Reading a Binder Interface One Variant at a Time

The target is a HEAT repeat domain-containing protein from an unclassified Methanomicrobiales archaeon.

Target sequence: MSSIAEMAGYDRTGFIPRPAGIYRLIDRTMNDHRMQERILAVIALGESRDPRAVRPLIDCCYDKNPELRWHAIVALGMIRSGRGVDALVERLRDPQERGENRERAAMALAAIGSLSAIAGLKEVLAAEAEDSAIRSSITASLGRAAAL

Starting binder sequence: MSEKMEELLKQALIVLNRFDGNTEEFDEFMDEYVEKYDKILEDPDASKEDVASFLEDAVEYLESNAEYPDAAYYKEEIESIIEELKS

In silico complex, binder last:
């Protein structure tokens, strides 16, 4: 196994943007009036693997625009913060949320793989009706998490 | 501040980010921890002692939260970073 440094965040050779760069991206996610630019900033935050992005990405999970929510869900799964678990579980359990966003939330929880993330997947699974379409996605996500 | 010390700061922030502390108290701790991280990075006079203090704050937090199942695991990871700082 690699050193803690190598394991702990170097999917892109350990790049974490310097503070000025990351905060410009964060500001864009919250304040750019162009949705496409907000989405691009969310994507960049997820790719940065920077834990400073977690709070603004959680906020984006509750945005009114479902496409921004989808990208925020993906980004939280990439950063793998336990702090994102509650927001992802809320996206997963919300019957008003888009099906593809719910599926992505289950995948993000599996990627996080923490005890609370796995518990959240199991809790939502137990609450879903037997004929609910999301059940297969939750089950697949639990299987992926167990294989890791 | 050296490239090694900057790297050790980043490692600590990433390790603590994975702690399964899903509480308002942990969120508040992390907000302050991120502010300290930023201050150390931007301080031209930042020293090895500043980095050590940052790492020790994380150890103290995890020790105070030993009831969480993963606290011991992440504390050991931070302690390995402290040993690397000393070497």
């Amino acid at each position: 196994m690699s050193s803690i440094a190598e394991m702990a965040g170097y999917d892109r050779t350990g790049f974490i943007p310097r503070p000025a760069g990351i905060y410009r991206l964060i500001d864009r996610t919250m304040n750019d009036h162009r949705m496409q630019e907000r989405i691009l900033a969310v994507i960049a935050l997820g790719e940065s693997r920077d834990p400073r992005a977690v709070r603004p990405l959680i906020d984006c999970c509750y945005d009114k625009n479902p496409e921004l929510r989808w990208h925020a869900i993906v980004a939280l799964g990439m950063i793998r913060s336990g702090r994102g678990v509650d927001a992802l579980v809320e996206r997963l359990r919300d019957p008003q949320e888009r099906g593809e966003n719910r599926e992505r939330a289950a995948m993000a929880l599996a990627a996080i793989g923490s005890l609370s993330a796995i518990a959240g997947l199991k809790e939502v699974l137990a609450a879903e009706a037997e004929d609910s379409a999301i059940r297969s996605s939750i089950t697949a996500s639990l299987g992926r998490a167990a294989a890791l | 501040m050296s490239e090694k010390m900057e790297e050790l700061l980043k490692q600590a922030l990433i390790v603590l980010n994975r702690f399964d502390g899903n509480t308002e108290e942990f969120d508040e701790f992390m907000d302050e921890y991120v502010e300290k991280y930023d201050k150390i990075l931007e301080d031209p006079d930042a020293s090895k002692e500043d980095v050590a203090s940052f790492l020790e704050d994380a150890v103290e937090y995890l020790e105070s939260n030993a009831e969480y199942p993963d606290a011991a695991y992440y504390k050991e990871e931070i302690e390995s970073i402290i040993e690397e700082l000393k070497s």

Everything said here about structure or binding comes from computation; none of it has been measured.

The starting binder is our first reference. The first variant carries Leu13Tyr, Phe26His, Tyr37Asp and Glu42Arg. In the reference, Leu13 on helix 1 rests against the target's Pro51. On helix 2, Phe26 covers the target's Arg83, Tyr37 lies on its Arg52, and Glu42 only grazes its Pro19. The variant underperforms in silico by a wide margin, and the reference stays. No reliable placement is predicted, so there are no new contacts to read. One plausible factor is that Asp37 gives up the broad aromatic surface that covered Arg52.

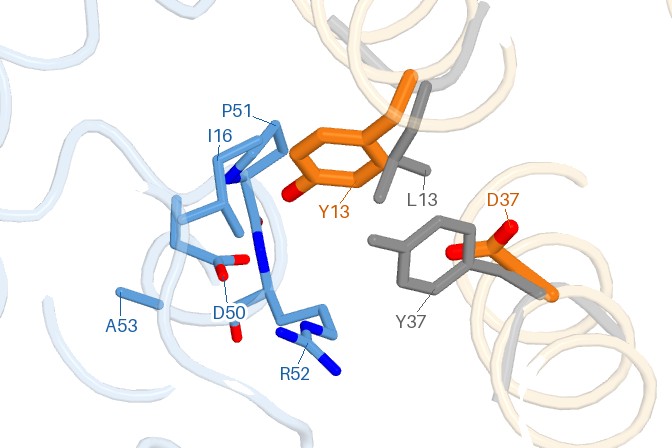
Leu13Tyr and Tyr37Asp near the target's Pro51 and Arg52, with the variant laid onto the earlier design's pose; old side chains are gray, new ones orange and target residues blue. Here and below, any dashes link polar atoms that lie close in one sampled model; some don't hold up in repeat predictions, and the text doesn't count them.

Next come Lys10Leu, Asn22Gln, Tyr73Lys and Ser80His. Only Asn22, in the loop after helix 1, has a lasting contact in the reference: a hydrogen bond to the target's Asp86. Lys10 on helix 1 and Tyr73 and Ser80 on helix 4 have none. This variant is predicted to diminish binding severely, so the reference is unchanged. Again the model cannot settle on a placement, and the old contacts alone don't explain so large a drop.

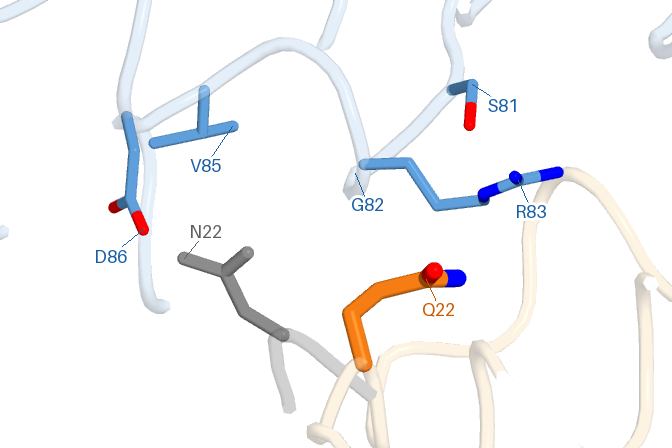
Asn22Gln, shown with the target's Arg83 and Asp86.

The third variant combines Leu13Ile, Asn17Glu, Asp31Ala and Val34Ile. Leu13 touches the target's Pro51. Asn17, one helical turn further on, sits against Pro51 and Ser81 and hydrogen-bonds to Ser81 through both side chain and backbone. On helix 2, Asp31 forms salt bridges with the target's Arg55 and Arg83, while Val34 rests on Arg52. In silico, the variant falls far short of the reference, which we keep. There is no dependable pose. Asp31Ala removes a negative charge that faced two arginines, which probably hurts, but four edits moved together.

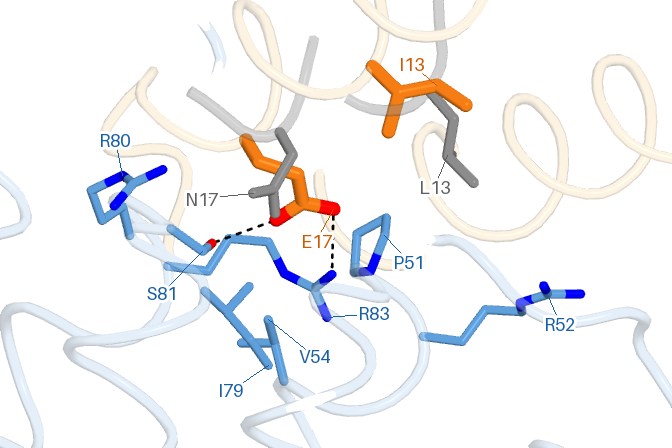
Leu13Ile and Asn17Glu, shown with the target's Pro51, Arg52, Ser81 and Arg83.

Now Leu13Phe, Asn17Asp, Leu55Ile and Glu77Leu, made in that same reference. Positions 13 and 17 have the contacts just described; Leu55 on helix 3 and Glu77 on helix 4 have no lasting ones. This variant outperforms the reference in silico and replaces it. Phe13 now covers the target's Arg52 as well as Pro51. Asp17 keeps its side-chain hydrogen bond to Ser81, adds a salt bridge with Arg83, and pairs backbone to backbone with Gly82. Leu77 reaches Met7, while Ile55 still touches nothing. Two contacts disappear: Asn22 with Asp86, and Asp31 with Arg83. A likely contributor is the new negative charge beside Arg83, though no variant isolates it.

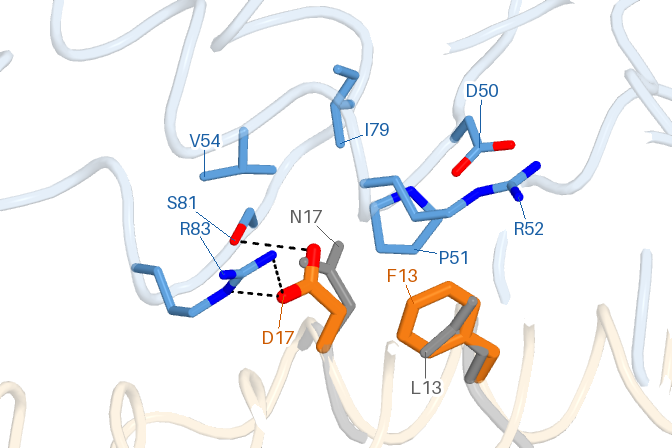
Leu13Phe and Asn17Asp, shown with the target's Pro51, Arg52, Ser81 and Arg83.

On this new reference, we try Val15Ser, Met30Leu, Tyr37Lys and Leu41Ala. Val15 on helix 1 lightly brushes the target's Ile4 and Ala8. On helix 2, Met30 lies on Arg83, Tyr37 on Arg52 and Leu41 on Pro19. The variant is predicted to diminish binding by a large margin and is set aside. The binder adopts a different pose, in which Leu30 still meets Arg83 but the other three new residues hold no lasting contact. Lys37 probably fits poorly because it brings positive charge towards an arginine.

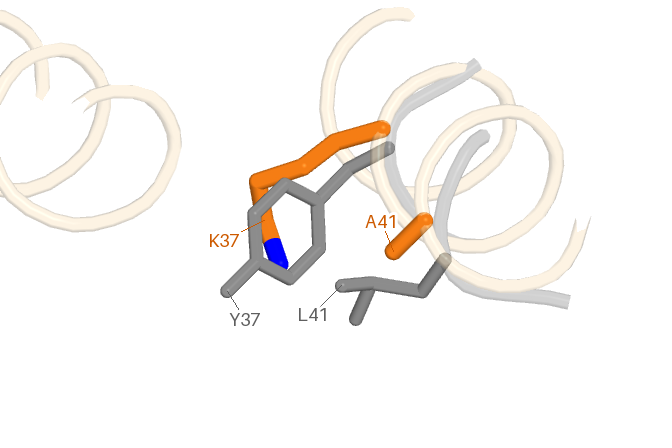
Tyr37Lys and Leu41Ala, with the old binder laid onto the new pose and no target residue close enough to be drawn.

Another variant has Glu3Tyr, Val15Met, Asp31Ala and Tyr37Lys. Glu3, near the start of helix 1, has no lasting contact. Val15 and Tyr37 are as before, and Asp31 now has its salt bridge with the target's Arg55 alone. The variant underperforms in silico, plainly but less drastically than the previous one, and the reference holds. The pose changes again. Ala31 rests on Arg52, while Tyr3, Met15 and Lys37 find no steady partner. Losing the acid that paired with Arg55 is a reasonable part of the explanation.

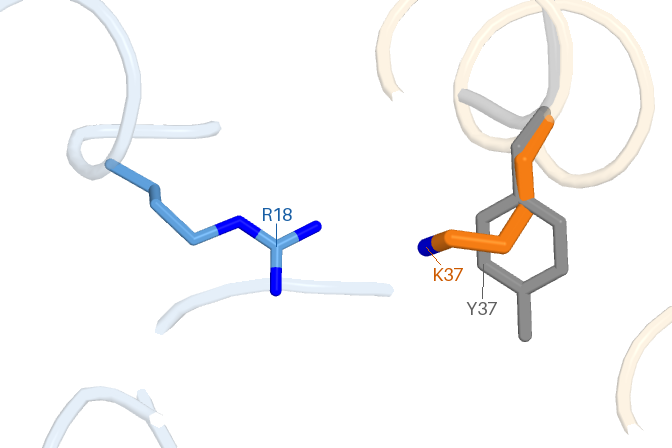
Tyr37Lys, with the old binder laid onto the new pose and the target's Arg18 drawn.

The next set is Lys10Thr, Ile14Trp, Val34Glu and Asp38Ser. In the reference, Lys10 lies along the target's Phe15, Ile14 sits between Tyr10 and Pro51, and Val34 covers Arg52. Asp38 on helix 2 forms a salt bridge with Arg52 and a hydrogen bond to Tyr23, and also touches Pro19. The variant is far behind the reference in silico, and is dropped. Yet Trp14 gains contacts, touching Val54 and Ile79 and hydrogen-bonding to Tyr10 and the backbone of Arg49, and Glu34 forms a salt bridge with Arg83. Meanwhile the pose shifts, Phe13 leaves Arg52, and Ser38 makes only slight contact. The lost charge pairing at position 38 may outweigh the gains.

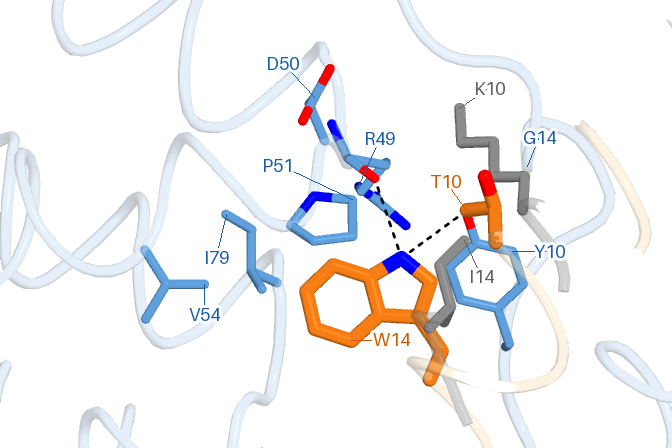
Lys10Thr and Ile14Trp, shown with the target's Tyr10, Arg49, Pro51, Val54 and Ile79.

A smaller variant pairs Ile14Glu with Ile81Met. Ile14 sits against the target's Tyr10 and Pro51; Ile81 on helix 4 meets Ile4. Binding is predicted to diminish greatly, and the reference remains. No trustworthy pose emerges. A charged glutamate is probably a poor replacement for a greasy side chain beside a tyrosine and a proline.

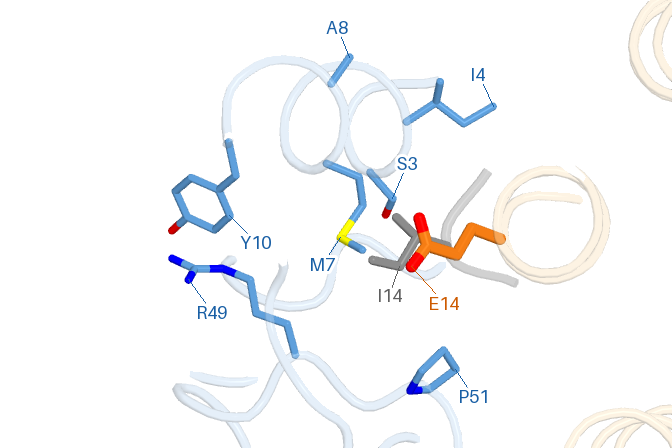
Ile14Glu, shown with the target's Ala8, Tyr10 and Pro51.

Position 14 returns in Ile14Met, together with Glu84Gln. Glu84, late in helix 4, lightly touches the target's Ser2 and Ile4. This variant underperforms the reference in silico, by a plain rather than a large margin, and is not carried forward. Met14 keeps Pro51 but loses Tyr10, and Gln84 has no lasting contact. Elsewhere, the binder's Arg18 loses its hydrogen bond to the backbone of Ala8, while Asp20 gains one to Ser114. The flexible methionine may simply cover this spot less well than isoleucine.

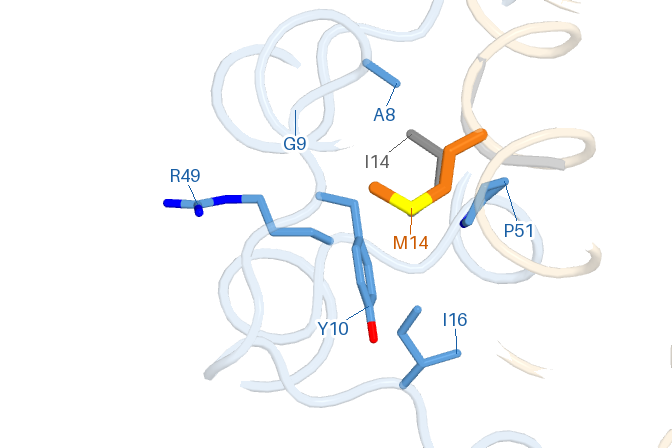
Ile14Met, shown with the target's Ala8, Tyr10 and Pro51.

We turn to Glu3Gln, Asp17Ala, Phe26Gln and Ser80Leu. Glu3 is free of the target and Ser80 only skims its Ile4. Asp17 has its salt bridge with Arg83 and hydrogen bonds at Ser81 and Gly82, and Phe26 lies on Arg83. The variant is predicted to diminish binding sharply, leaving the reference in place. The model offers no pose it can support. Alanine can form neither the salt bridge nor the side-chain hydrogen bond of Asp17, a likely part of the loss.

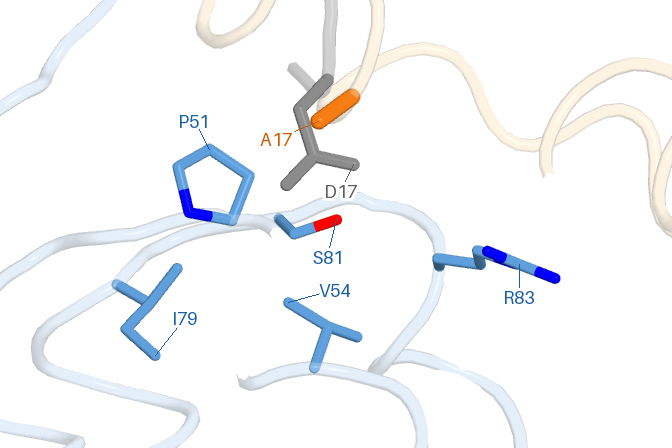
Asp17Ala, shown with the target's Pro51, Ser81 and Arg83.

The following variant has Glu24Lys and Val34Ile, both on helix 2. Glu24 has no lasting contact; Val34 rests on the target's Arg52. The pair is predicted to boost binding, and this variant becomes the reference. Lys24 still touches nothing and Ile34 still covers Arg52. Isoleucine is slightly larger than valine and might cover the arginine a little more fully, but the contacts themselves do not explain the gain.

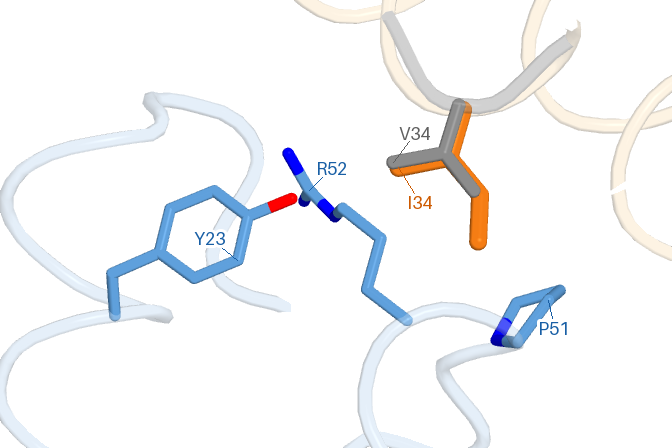
Val34Ile, shown with the target's Tyr23, Pro51 and Arg52.

From here we test Arg18Val, Met30Gln, Tyr37Glu and Ile81Phe. Arg18, at the end of helix 1, hydrogen-bonds to the backbone of the target's Met7 and Ala8, despite lying near the like-charged Arg80. Met30 covers Arg83, Tyr37 covers Arg52, and Ile81 meets Ile4. In silico the variant underperforms heavily, so the reference stands. Its pose is too uncertain to interpret. Valine cannot make the hydrogen bonds of Arg18, which probably contributes.

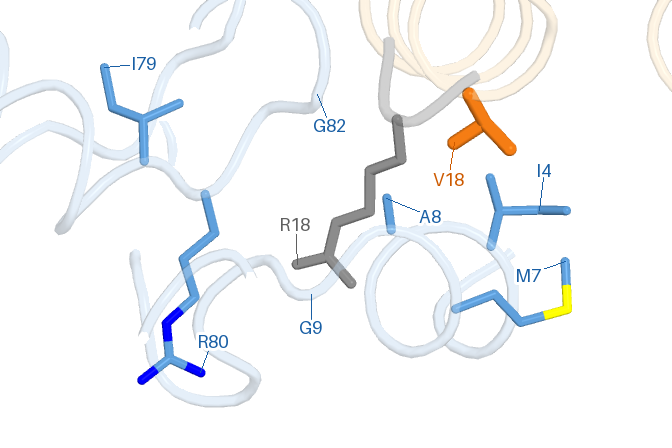
Arg18Val, shown with the target's Met7, Ala8 and Arg80.

Then Phe13Tyr, Ile14Gln, Asp17Ile and Asp38Ile. Phe13 spans the target's Pro51 and Arg52, and Ile14 touches Ala8 and Pro51. Asp17 pairs with Arg83, and Asp38 with Arg52 and Tyr23. The variant is predicted to diminish binding by a wide margin, and the reference is retained. The pose shifts: Tyr13 meets Phe15 and Pro51 but not Arg52, Gln14 touches Tyr10, and Ile38 moves to Phe15 and Pro17. Ile17 keeps only the backbone pairing with Gly82. Replacing two acids that faced arginines with greasy side chains likely costs a good deal.

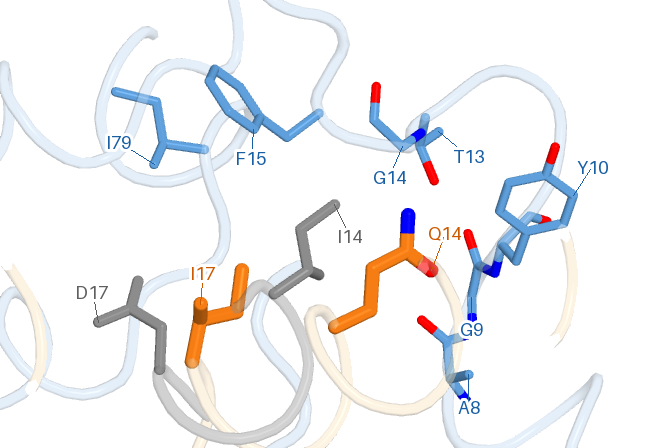
Ile14Gln and Asp17Ile, shown with the target's Ala8, Tyr10, Phe15 and Ile79.

Another variant brings Phe13Ile, Asp17Gln, Phe26Trp and Ser80Tyr. The old residues at 13 and 17 have the contacts just named, Phe26 lies on the target's Arg83, and Ser80 grazes Ile4. This one trails the reference by a large margin in silico and goes no further. Ile13 keeps Pro51 but not Arg52. Gln17 still touches Ser81 and gains hydrogen bonds to Tyr10 and the backbone of Arg49, but has no salt bridge. Trp26 remains on Arg83, and Tyr80 now rests on Ile4. Neutral glutamine cannot replace the charge pairing with Arg83, a probable factor.

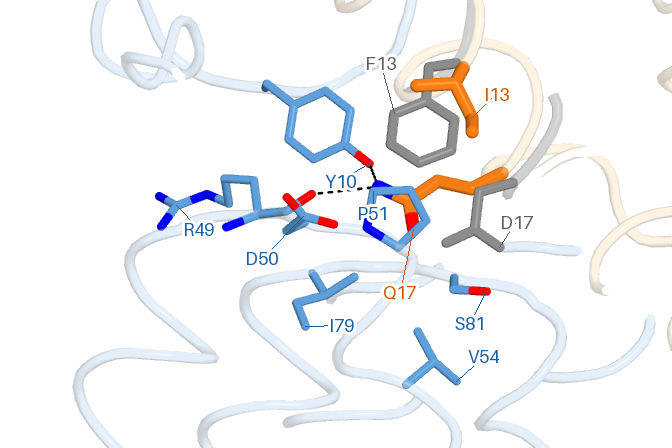
Phe13Ile and Asp17Gln, shown with the target's Tyr10, Arg49, Pro51 and Ser81.

Thr23Pro, Tyr37Phe, Leu41Ala and Glu76Ser follow. Thr23, at the start of helix 2, and Glu76 on helix 4 have no lasting contact. Tyr37 covers the target's Arg52, and Leu41 touches Pro17. The variant outperforms the reference in silico and takes its place. Phe37 now meets Phe15 and Pro17 as well as Arg52, and Ala41 still reaches Pro17. Glu6 and Lys10 also gain contact with Pro17, and Gln11 hydrogen-bonds to Ser2. Losing the tyrosine's polar hydroxyl may suit the greasy patch of Phe15 and Pro17, though the four edits are not separated.

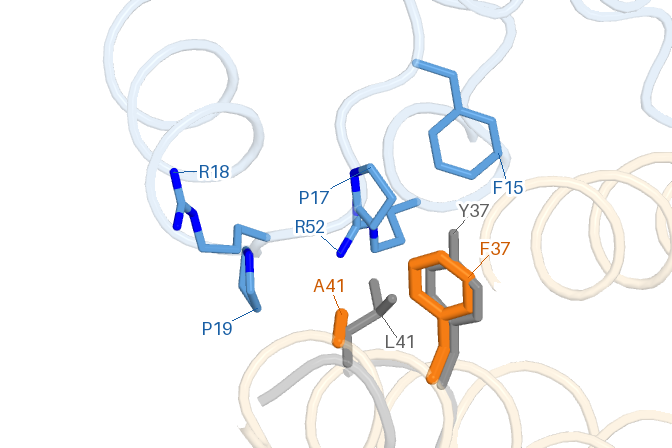
Tyr37Phe and Leu41Ala, shown with the target's Phe15, Pro17, Pro19 and Arg52.

On that reference, we examine Glu7Gly, Phe13Lys, Val15Met and Phe26Asp. Glu7 on helix 1 forms a salt bridge with the target's Arg12 and touches Tyr10. Phe13 lies across Phe15, Pro51 and Arg52, Val15 brushes Ile4 and Ala8, and Phe26 covers Arg83. The variant is predicted to diminish binding drastically, and the reference survives. No firm pose is found. Lys13 puts positive charge near Arg52 in place of an aromatic ring, a likely handicap.

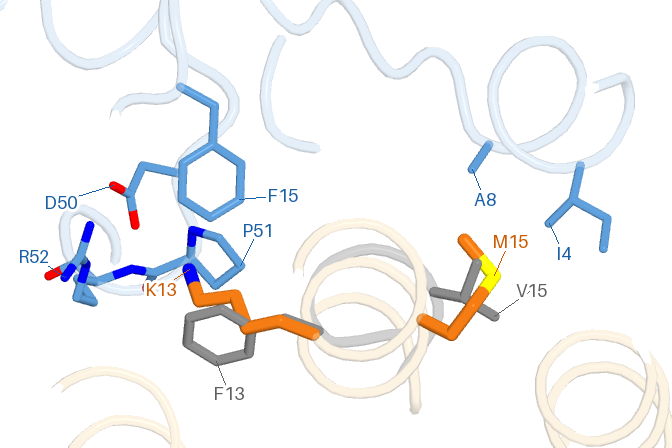
Phe13Lys and Val15Met near the target's Ala8, Phe15, Pro51 and Arg52, with the variant laid onto the earlier design's pose.

That leaves the variant that introduced Tyr37Phe as the best design overall. It far outperforms the starting binder in silico, and its interface is predicted with confidence.

Final binder sequence: MSEKMEELLKQAFIVLDRFDGNPKEFDEFMDEYIEKFDKIAEDPDASKEDVASFIEDAVEYLESNAEYPDAAYYKSLIESIIEELKS

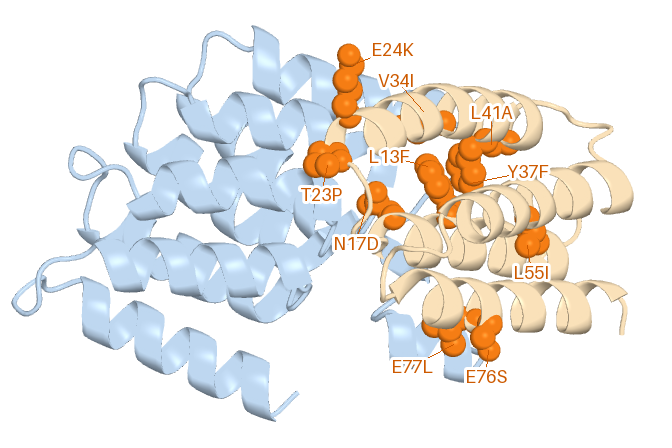
The whole final complex, with the target pale blue, the binder pale orange, and the side chains that differ from the start as orange spheres.

What, then, does this target want from a binder? The predictions favor acids facing its arginines: Asp17 towards Arg83, Asp31 towards Arg55, Asp38 towards Arg52, and Glu7 towards Arg12. Every replacement tried for these acids falls in a losing variant, always alongside other edits. At position 17, even glutamate, also an acid, sits in a losing group, so charge alone may not be enough.

They also favor Phe13 across Pro51 and Arg52, and Phe37 across Phe15, Pro17 and Arg52. Keep lysine away from both positions, and acids away from 37. Position 14 seems to want isoleucine: tryptophan, glutamate, methionine and glutamine all appear in losing variants, and the methionine variant had only one other edit. Phe26 over Arg83 and Arg18 near Ala8 look worth keeping, with the same caution about grouped edits. Ile34 is favored over Arg52, although it also appears in one losing group. Ala41 appears on both sides, so its own effect remains open.

Finally, more contacts do not guarantee a better prediction: Trp14 gained several in a variant that fell far behind.